The target was an HTH LysR-type domain-containing protein from Pseudomonadota.

Target sequence: MDKLRALELFIATCEEGSFAAASAYCNTDPSAVSKAISRLEAQLQVTLIQRSTRQLSVTDAGKQYLSTARKLLQELSACEGEIKHLNDSPSGVLKVNSAVCYGHLYLRPVLAAFCAHYPEIKLDLQINDLHTDVIESGVDIAIRTGYVKDSRLVAKRLSPMDFFVCASPDYLDKNGIPELRDDFKAHHWIGFRIKETQQLQPIYLPDEQGDYALYDLEPSHITDDGEMMVAMCEDGLGFAQLPHFLAKAGLESGKLVSVYPHFRPPQIENGVFAIYPKRTYLPAKVRVFLSFLADALEKQNESAYQTWAEQVAYVR

Starting minibinder: NEEVRKRLRINLKLFKLNYRFYKKVLKRLKKNPGSKEIRYAARQYKEHLKMLKRQIRALERALA

Computed backbone of the complex, before any changes:
């Protein structure tokens, strides 16, 4: 039995929970599954799967091997799919939808390098904060902040999204710095209205245990635009809960200060996502864009901790 | 420069308030160390407190 088949049988056994279930899934018999796994263990000189009476458990070595085996088989399957589409070179119109502020701040620097690398791709870039039905609009990829539930779509997380509770120094000079959680009720707040739902984005402040929990308040001002929310906050109209990508410039310049370290909202689907239709084989233009974007974001990885740390280290 | 000094005073106040707040939170977390989530949070607050303490001292020197 070749090694690829043995890896398939090993993975199936771990996922199905028994040799019998794995043999049924793989259209073979239980003795063939058991023998293939024993051969792998003999070659590695370790136990991957412990079988006692009627229980099957994966060892620590088995868990490590399972992780690698999955990646190897997934990569081989992707390569074989690409080979079947050998003349499917990266070309044509790539339709991308992105949120306004994320598109301008994080996507834009990637695009020039991408187009230089793939000159046969023509970008059709749609920049707005409106939710777009990816399938009905014919968009190849949507870059969204927040959670998307749809069984027809893939949602790949590109990064987490951290937040700051911000105000301008002038606002704090005039109105005082809140010392207790309840003191924030006496302050002006800039609320963000989510255009699609018309609901206000929830506000979080730390509780007595230091966990961020919902804070019920009535905002003094409301906007549905991220750049306007930053501008209102910088102009001293009140506090704003800003995602890192909106707060970064103001925090670095000193136009904004954060009241607390950055946080991730605990009850919000948090992150920046690439959203695209499920397919057996992704078009080459989509595949190379996703790979290029993932690599670029990894290299450009700017943590909210670093932004906070630089603000705190502001002493000359 | 008066504008720079105003910003340093605001930052000093904010860092002192944050230091006191997270010190109280950390003290409570240490009294109930039962879960991985509590231990992880306590570690994060220790890192924040170290940075705040250093920067408070630096701000006090700069404003002296």
């Amino acid at each position: 039995m070749d090694k690829l088949r043995a890896l398939e049988l090993f993975i199936a056994t771990c996922e199905e929970g028994s040799f019998a279930a794995a043999s049924a899934y793989c259209n073979t018999d239980p003795s063939a599954v058991s023998k293939a796994i024993s051969r792998l263990e003999a070659q590695l000189q370790v136990t991957l799967i412990q079988r006692s009476t009627r229980q099957l458990s994966v060892t620590d070595a088995g868990k490590q091997y399972l992780s690698t085996a999955r990646k190897l088989l997934q990569e081989l399957s992707a390569c074989e799919g690409e080979i079947k589409h050998l003349n499917d070179s990266p070309s044509g119109v790539l339709k991308v939808n992105s949120a306004v502020c994320y598109g301008h701040l994080y996507l834009r620097p990637v695009l020039a390098a991408f187009c230089a690398h793939y000159p046969e791709i023509k970008l059709d870039l749609q920049i707005n904060d409106l939710h777009t039905d990816v399938i009905e609009s014919g968009v190849d990829i949507a870059i969204r902040t927040g959670y998307v539930k749809d069984s027809r779509l893939v949602a790949k997380r590109l990064s987490p999204m951290d937040f700051f509770v911000c105000a301008s120094p002038d606002y704090l000079d005039k109105n005082g710095i809140p010392e207790l959680r309840d003191d924030f009720k006496a302050h002006h707040w800039i609320g963000f209205r989510i255009k699609e739902t018309q609901q206000l984005q929830p506000i979080y402040l730390p509780d007595e245990q230091g966990d961020y929990a919902l804070y019920d308040l009535e905002p003094s001002h409301i906007t549905d635009d991220g750049e306007m929310m930053v501008a209102m906050c910088e102009d001293g109209l009140g506090f704003a809960q800003l995602p890192h990508f909106l707060a970064k410039a103001g925090l670095e310049s000193g136009k904004l200060v954060s009241v607390y370290p950055h946080f991730r909202p605990p009850q919000i689907e948090n992150g920046v996502f690439a959203i695209y239709p499920k397919r057996t084989y992704l078009p080459a233009k989509v595949r190379v864009f996703l790979s290029f974007l993932a690599d670029a974001l990894e290299k450009q990885n700017e943590s909210a901790y670093q932004t906070w740390a630089e603000q705190v280290a502001y002493v000359r | 420069n008066e504008e720079v000094r105003k910003r340093l005073r605001i930052n000093l106040k904010l860092f002192k308030l944050n230091y006191r707040f997270y010190k109280k939170v950390l003290k409570r977390l240490k009294k109930n160390p039962g879960s991985k989530e509590i231990r992880y949070a306590a570690r994060q607050y220790k890192e924040h407190l170290k940075m705040l303490k250093r920067q408070i001292r630096a701000l006090e020197r700069a404003l002296a």

All structures and binding effects described here came from computational prediction, and none was measured.

The first candidate made three edits to the starting design: Phe15→Tyr and Leu17→Ile in helix 1, and His48→Phe in helix 2. The old residues had touched the target's Val312, its Glu179, and its Tyr305 and Trp308, respectively. The candidate was predicted to bind better and became the baseline. All those contacts survived, Tyr15 added target Trp308, and Phe48 added target Pro261. Binder Arg20 also formed a salt bridge with Glu179. Fuller packing against the target's rings may have helped, but this comparison could not separate the edits.

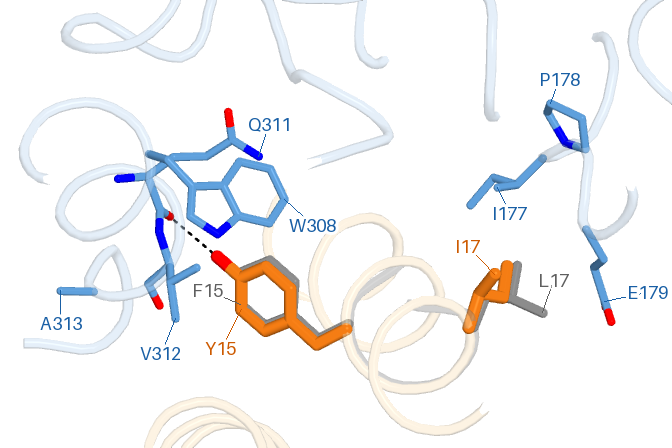
Phe15→Tyr and Leu17→Ile near target Glu179, Trp308 and Val312, with old side chains in gray, new ones in orange and target residues in blue. In every panel, a dashed line is a polar contact in that particular model; the description keeps to bonds found in a majority of the models.

Arg28→Asn, in helix 1, replaced a residue that lay against target Glu208 and formed a salt bridge with it. Predicted binding was essentially unchanged, and the baseline was retained. The shorter, neutral Asn28 only grazed Glu208, suggesting that the charge pair contributed little, as is common for salt bridges exposed to water.

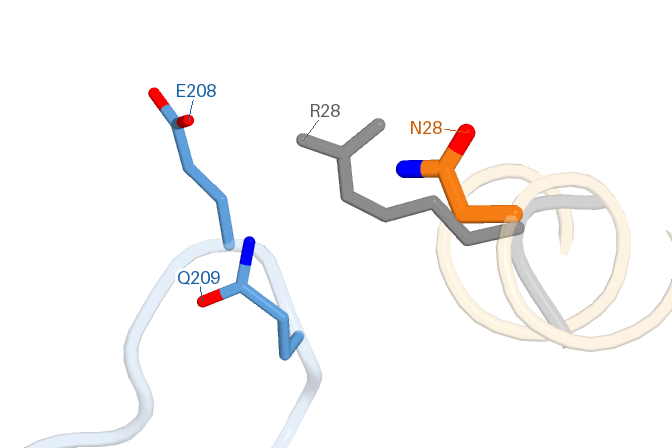
Arg28→Asn beside target Glu208 and Gln209.

Lys6→Phe changed a residue early in helix 1 that made salt bridges with target Asp170 and Asp173. The modelled interaction got weaker, and the edit was dropped. Phe6 rested against both aspartates and target Pro169. A rigid, bulky ring may have been a poor fit beside the two carboxylates, shielding them from water without offering a polar partner.

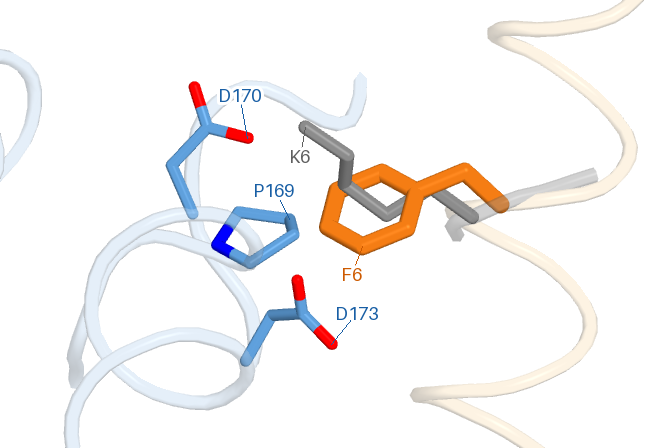
Lys6→Phe with target Pro169, Asp170 and Asp173.

The next candidate, Phe48→His, restored the starting residue where phenylalanine contacted the target's Pro261, Tyr305 and Trp308. This edit was expected to reduce affinity sharply and was not kept. His48 hydrogen-bonded to Tyr305 but lost the other two partners. The binder shifted, and its Tyr15 also parted from Trp308. The pocket apparently preferred a nonpolar ring to a hydrogen bond, which implicated Phe48 in the earlier gain.

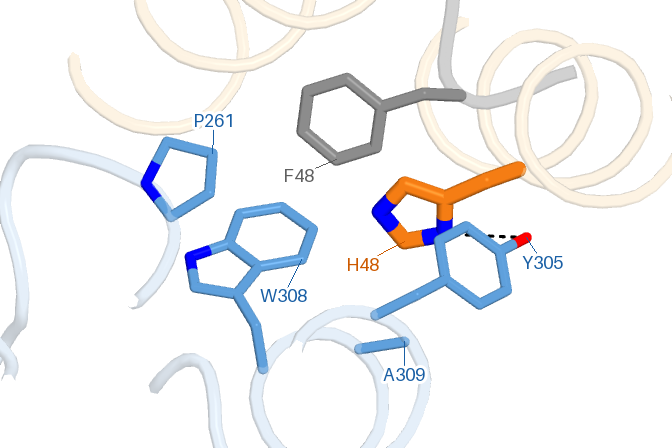
Phe48→His among target Pro261, Tyr305, Trp308 and Ala309.

Ile17→Trp, Phe21→Leu and Gln55→Val were then tested together. In helix 1, Ile17 had touched target Glu179, and Phe21 had covered target Pro206, Asp207 and Gly210. In helix 2, Gln55 had met target Val312. By the model, this candidate was far less likely to bind, and it was discarded. It could not be placed reliably on the target. Crowding at position 17, loss of the ring at 21 and valine's low helix propensity were all possible causes.

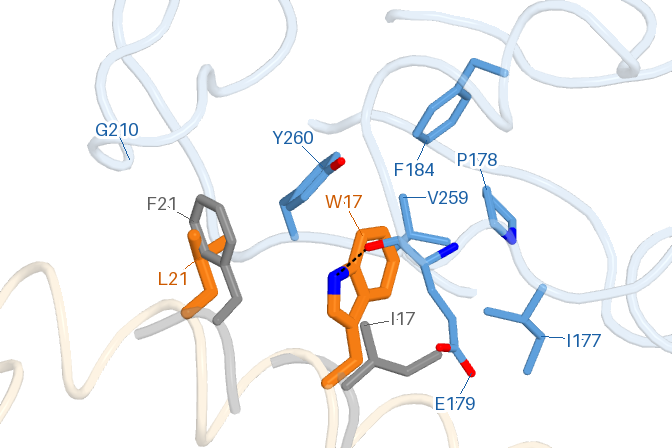
Ile17→Trp and Phe21→Leu near target Glu179, Gly210 and Tyr260.

Phe21→Ile altered only the residue covering target Pro206, Asp207 and Gly210. The candidate was predicted to bind much worse, so Phe21 stayed. No dependable binding arrangement emerged. Since isoleucine is also hydrophobic, the site probably needed the reach and flat face of phenylalanine, which can lie closely against proline and glycine.

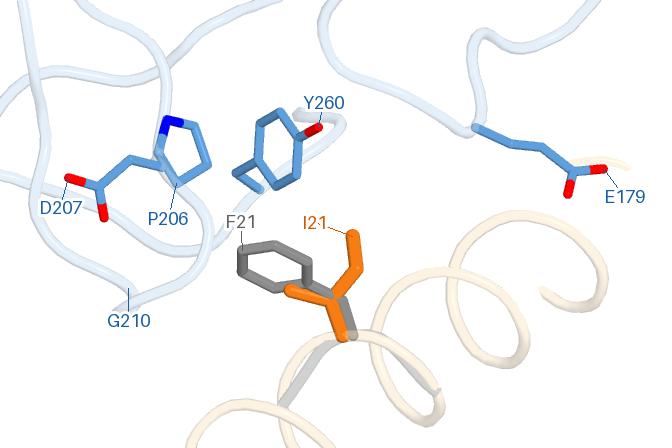
Phe21→Ile, laid onto the baseline pose, with target Pro206, Asp207, Gly210 and Tyr260.

Another candidate combined Asn11→Ser, Leu14→Met and Phe21→Asn along helix 1. Asn11 had only brushed target Val257 and Gln311, Leu14 had sat against target Ile177, Val257 and Val259, and Phe21 had covered the Pro206 patch. The modelled interaction became much weaker, and none of the edits was adopted. The binder's position was unresolved. Removing the Phe21 ring could have been enough, although the other edits may have contributed.

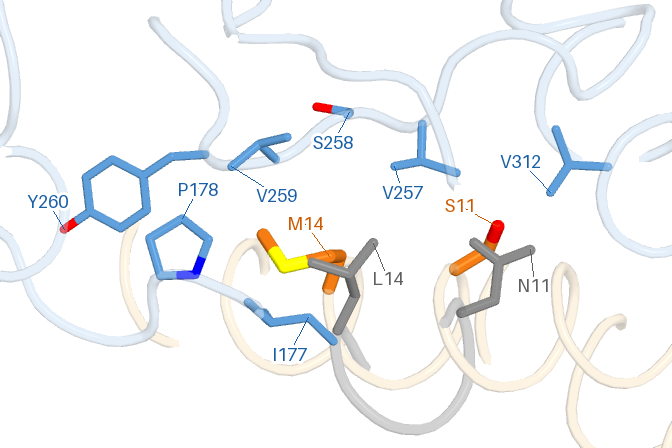
Leu14→Met and Asn11→Ser near target Ile177, Val257 and Val259.

Ile10→Met exchanged a branched helix 1 residue that contacted the target's Pro169, Leu172 and Ile177. A large reduction in affinity was expected, and the baseline stood. Met10 kept Pro169 and Leu172 but traded Ile177 for the charged Asp173. The binder moved, separating its Lys6 from target Asp170, Arg7 from Gly254 and Phe48 from Tyr305. Isoleucine's compact shape probably seated the helix on this hydrophobic patch better than a flexible chain could.

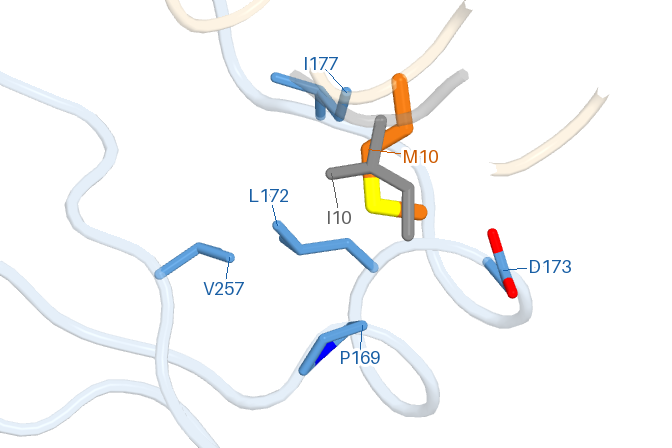
Ile10→Met with target Pro169, Leu172, Asp173 and Ile177.

Arg7→Leu, Val25→Pro and Arg28→Tyr followed as one candidate. Arg7 had lain against target Pro169 and Gly254, Val25 against target Gln209 and Gly210, and Arg28 had paired with target Glu208. This combination was much less likely to bind, by the model, and was set aside. No trustworthy complex was obtained. Proline lacks the backbone NH needed for helical hydrogen bonding and may have distorted helix 1, but no edit was isolated.

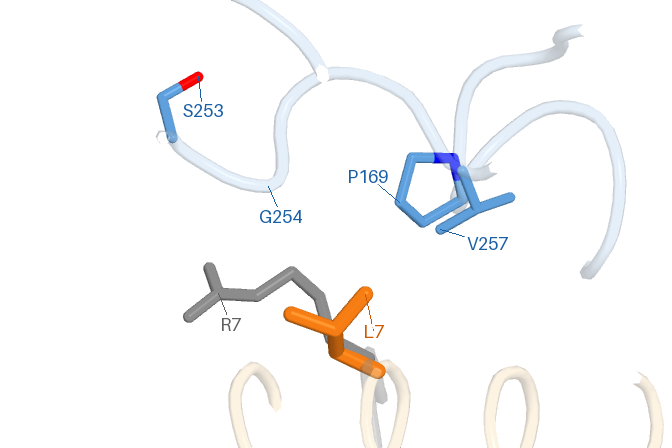
Arg7→Leu near target Pro169, Gly254 and Val257.

Lys6→Met revisited the lysine that paired with target Asp170 and Asp173. The modelled interaction got stronger, and this candidate became the baseline. Met6 settled against target Pro169 and Asp173. As the binder shifted, its Ile10 exchanged Pro169 for Asp173, and Phe48 exchanged target Tyr305 for Val312. The lysine's salt bridges thus appeared dispensable. A slender, flexible nonpolar chain may have adapted to this surface where phenylalanine could not.

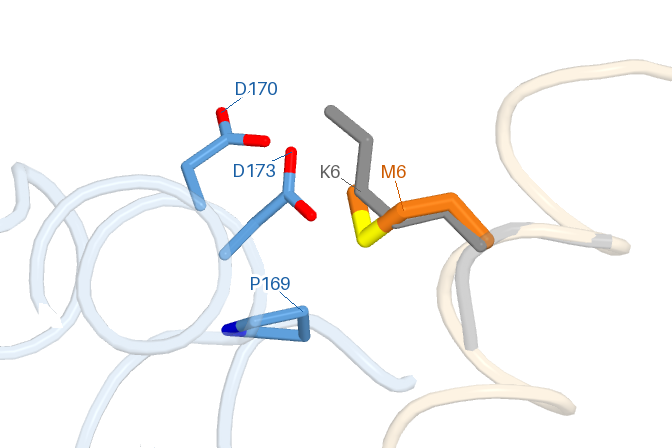
Lys6→Met with target Pro169, Asp170 and Asp173.

The next candidate carried Ile10→Thr, Leu14→Met and Ile17→Val. All three old residues had touched target Ile177. Ile10 had also met Leu172 and Asp173, Leu14 had met Val257 and Val259, and Ile17 had met Glu179. The candidate was predicted to bind far worse and was rejected. Its placement on the target was uncertain. Shrinking two side chains and reshaping a third plausibly undermined the hydrophobic cluster around Ile177, though their separate effects were unknown.

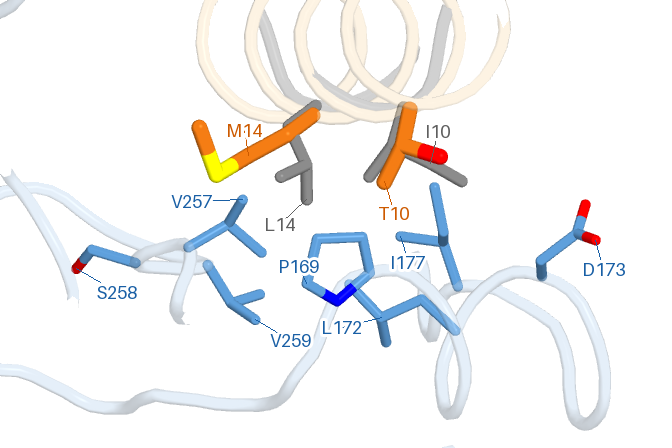
Leu14→Met and Ile10→Thr, laid onto the baseline pose, near target Leu172, Ile177, Val257 and Val259.

Leu14→Met was also combined with Phe21→Tyr and Arg28→Thr. In this baseline, Leu14 occupied the target's Ile177, Val257 and Val259 patch, Phe21 touched target Pro206, and Arg28 hydrogen-bonded to the backbone of target Glu208. The edits were expected to reduce affinity greatly and were not carried forward. The model found no reliable fit. Tyrosine preserved the ring at position 21, but the accompanying edits left it unclear whether its hydroxyl was tolerated.

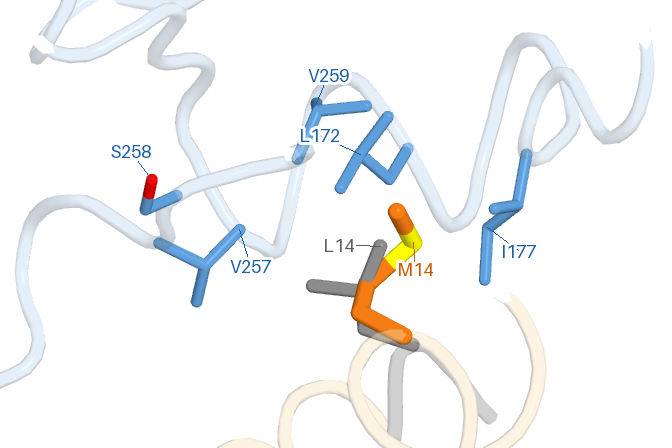
Leu14→Met near target Ile177, Val257 and Val259.

Leu14→Met was then tested alone, again replacing the leucine against target Ile177, Val257 and Val259. The modelled interaction weakened greatly, so Leu14 remained. Met14 kept those partners and added target Leu172 and Ser258, but the binder shifted and its Arg28 no longer lay against Glu208. The longer chain may have displaced the helix from a site that suited leucine's branched shape. This edit could also have accounted for much of the loss in the combinations containing it.

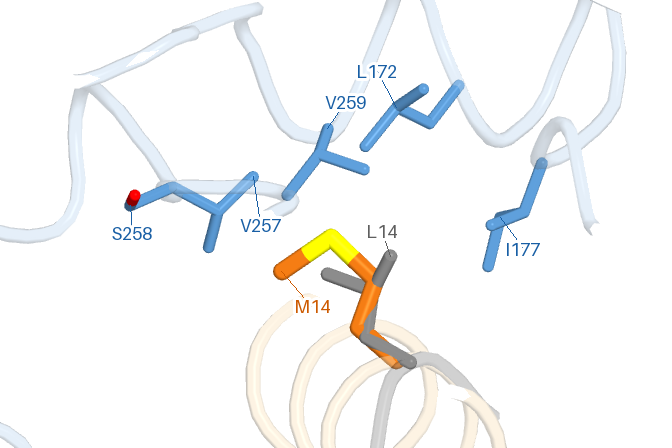
Leu14→Met with target Leu172, Ile177, Val257, Ser258 and Val259.

Lys13→Tyr replaced a helix 1 lysine that rested on target Ile177. This candidate was predicted to bind worse, and the baseline was kept. Tyr13 retained Ile177 and hydrogen-bonded to target Glu179. However, the binder moved, its Ile17 left Ile177, and its Arg20 lost the salt bridge to Glu179. The ring may have crowded its neighbours while removing a positive charge suited to this acidic region.

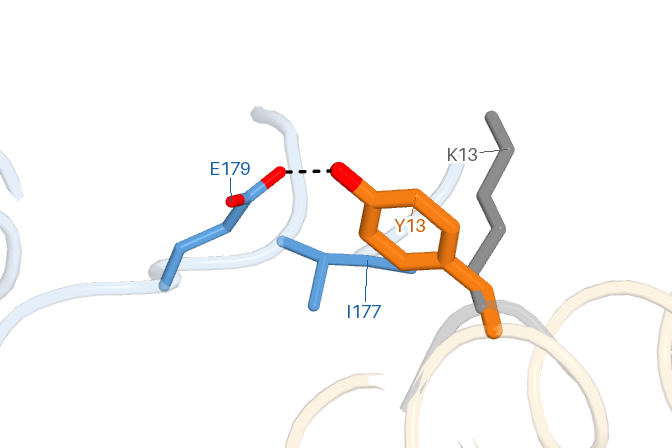
Lys13→Tyr beside target Ile177 and Glu179.

Arg20→Gln, in helix 1, removed the charge that paired with target Glu179. Expected affinity stayed about the same, and the edit was not adopted. Gln20 made no persistent contact with the target, and binder Tyr45 lost a hydrogen bond to the backbone of target Gly210. Neither interaction seemed to contribute much.

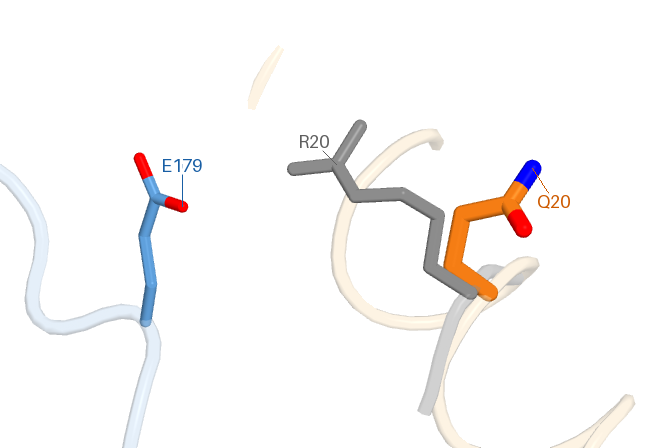
Arg20→Gln beside target Glu179.

Val25→Ile enlarged a helix 1 residue that lay against target Gln209 and Gly210. The edit was expected to enhance affinity, and the candidate became the baseline. Ile25 itself made only glancing contact with those residues, so local packing did not explain the gain. A shift of the whole binder may have been responsible: its Arg7 reached target Tyr314, Arg9 formed a salt bridge with Asp173, and Ile10 returned from Asp173 to Pro169. Meanwhile, Leu14 lost target Val257 and Ile17 lost Ile177.

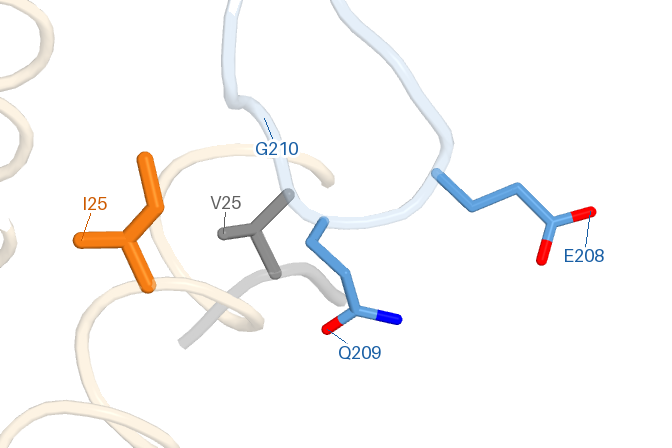
Val25→Ile near target Glu208, Gln209 and Gly210.

This candidate was the best overall. It carried Lys6→Met, Phe15→Tyr, Leu17→Ile, Val25→Ile and His48→Phe, had a confidently modelled interface, and was predicted to bind much better than the starting design.

Final sequence: NEEVRMRLRINLKLYKINYRFYKKILKRLKKNPGSKEIRYAARQYKEFLKMLKRQIRALERALA

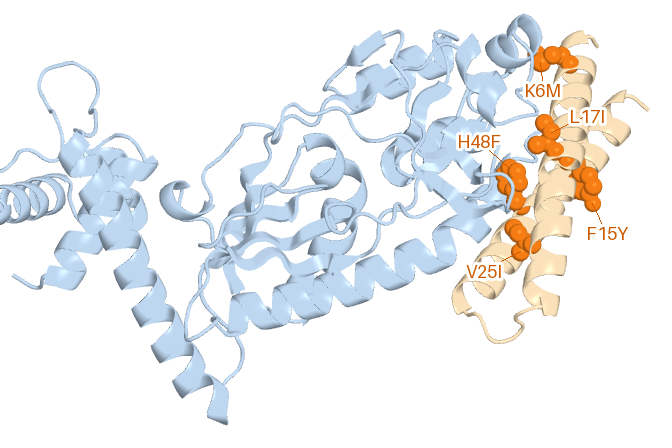
The final complex, with the target in pale blue, the binder in pale orange and side chains that differ from the start as orange spheres.

For this target, the predictions favored closely fitted hydrophobic side chains at four binder positions. Branched aliphatic residues suited the first pair: Ile10 against target Pro169, Leu172 and Ile177, and Leu14 against target Ile177 and Val259. Phenylalanine suited the second pair: Phe21 against target Pro206, Gly210 and Tyr260, and Phe48 against target Trp308 and the Ser258–Pro261 segment. Flexible Met6 and the slightly larger Ile25 were also favored, whereas Tyr15 and Ile17 were never assessed alone. Polar contacts surrounded this core, but the salt bridges from binder positions 6, 20 and 28 could each be removed without a predicted penalty.

The predictions argued against methionine at 10 or 14, a nonaromatic residue at 21, histidine at 48, bulky rings at 6 or 13 and, less certainly, proline within helix 1. Overall, they favored preserving the shape of the hydrophobic core over adding contacts or hydrogen bonds that disturbed it.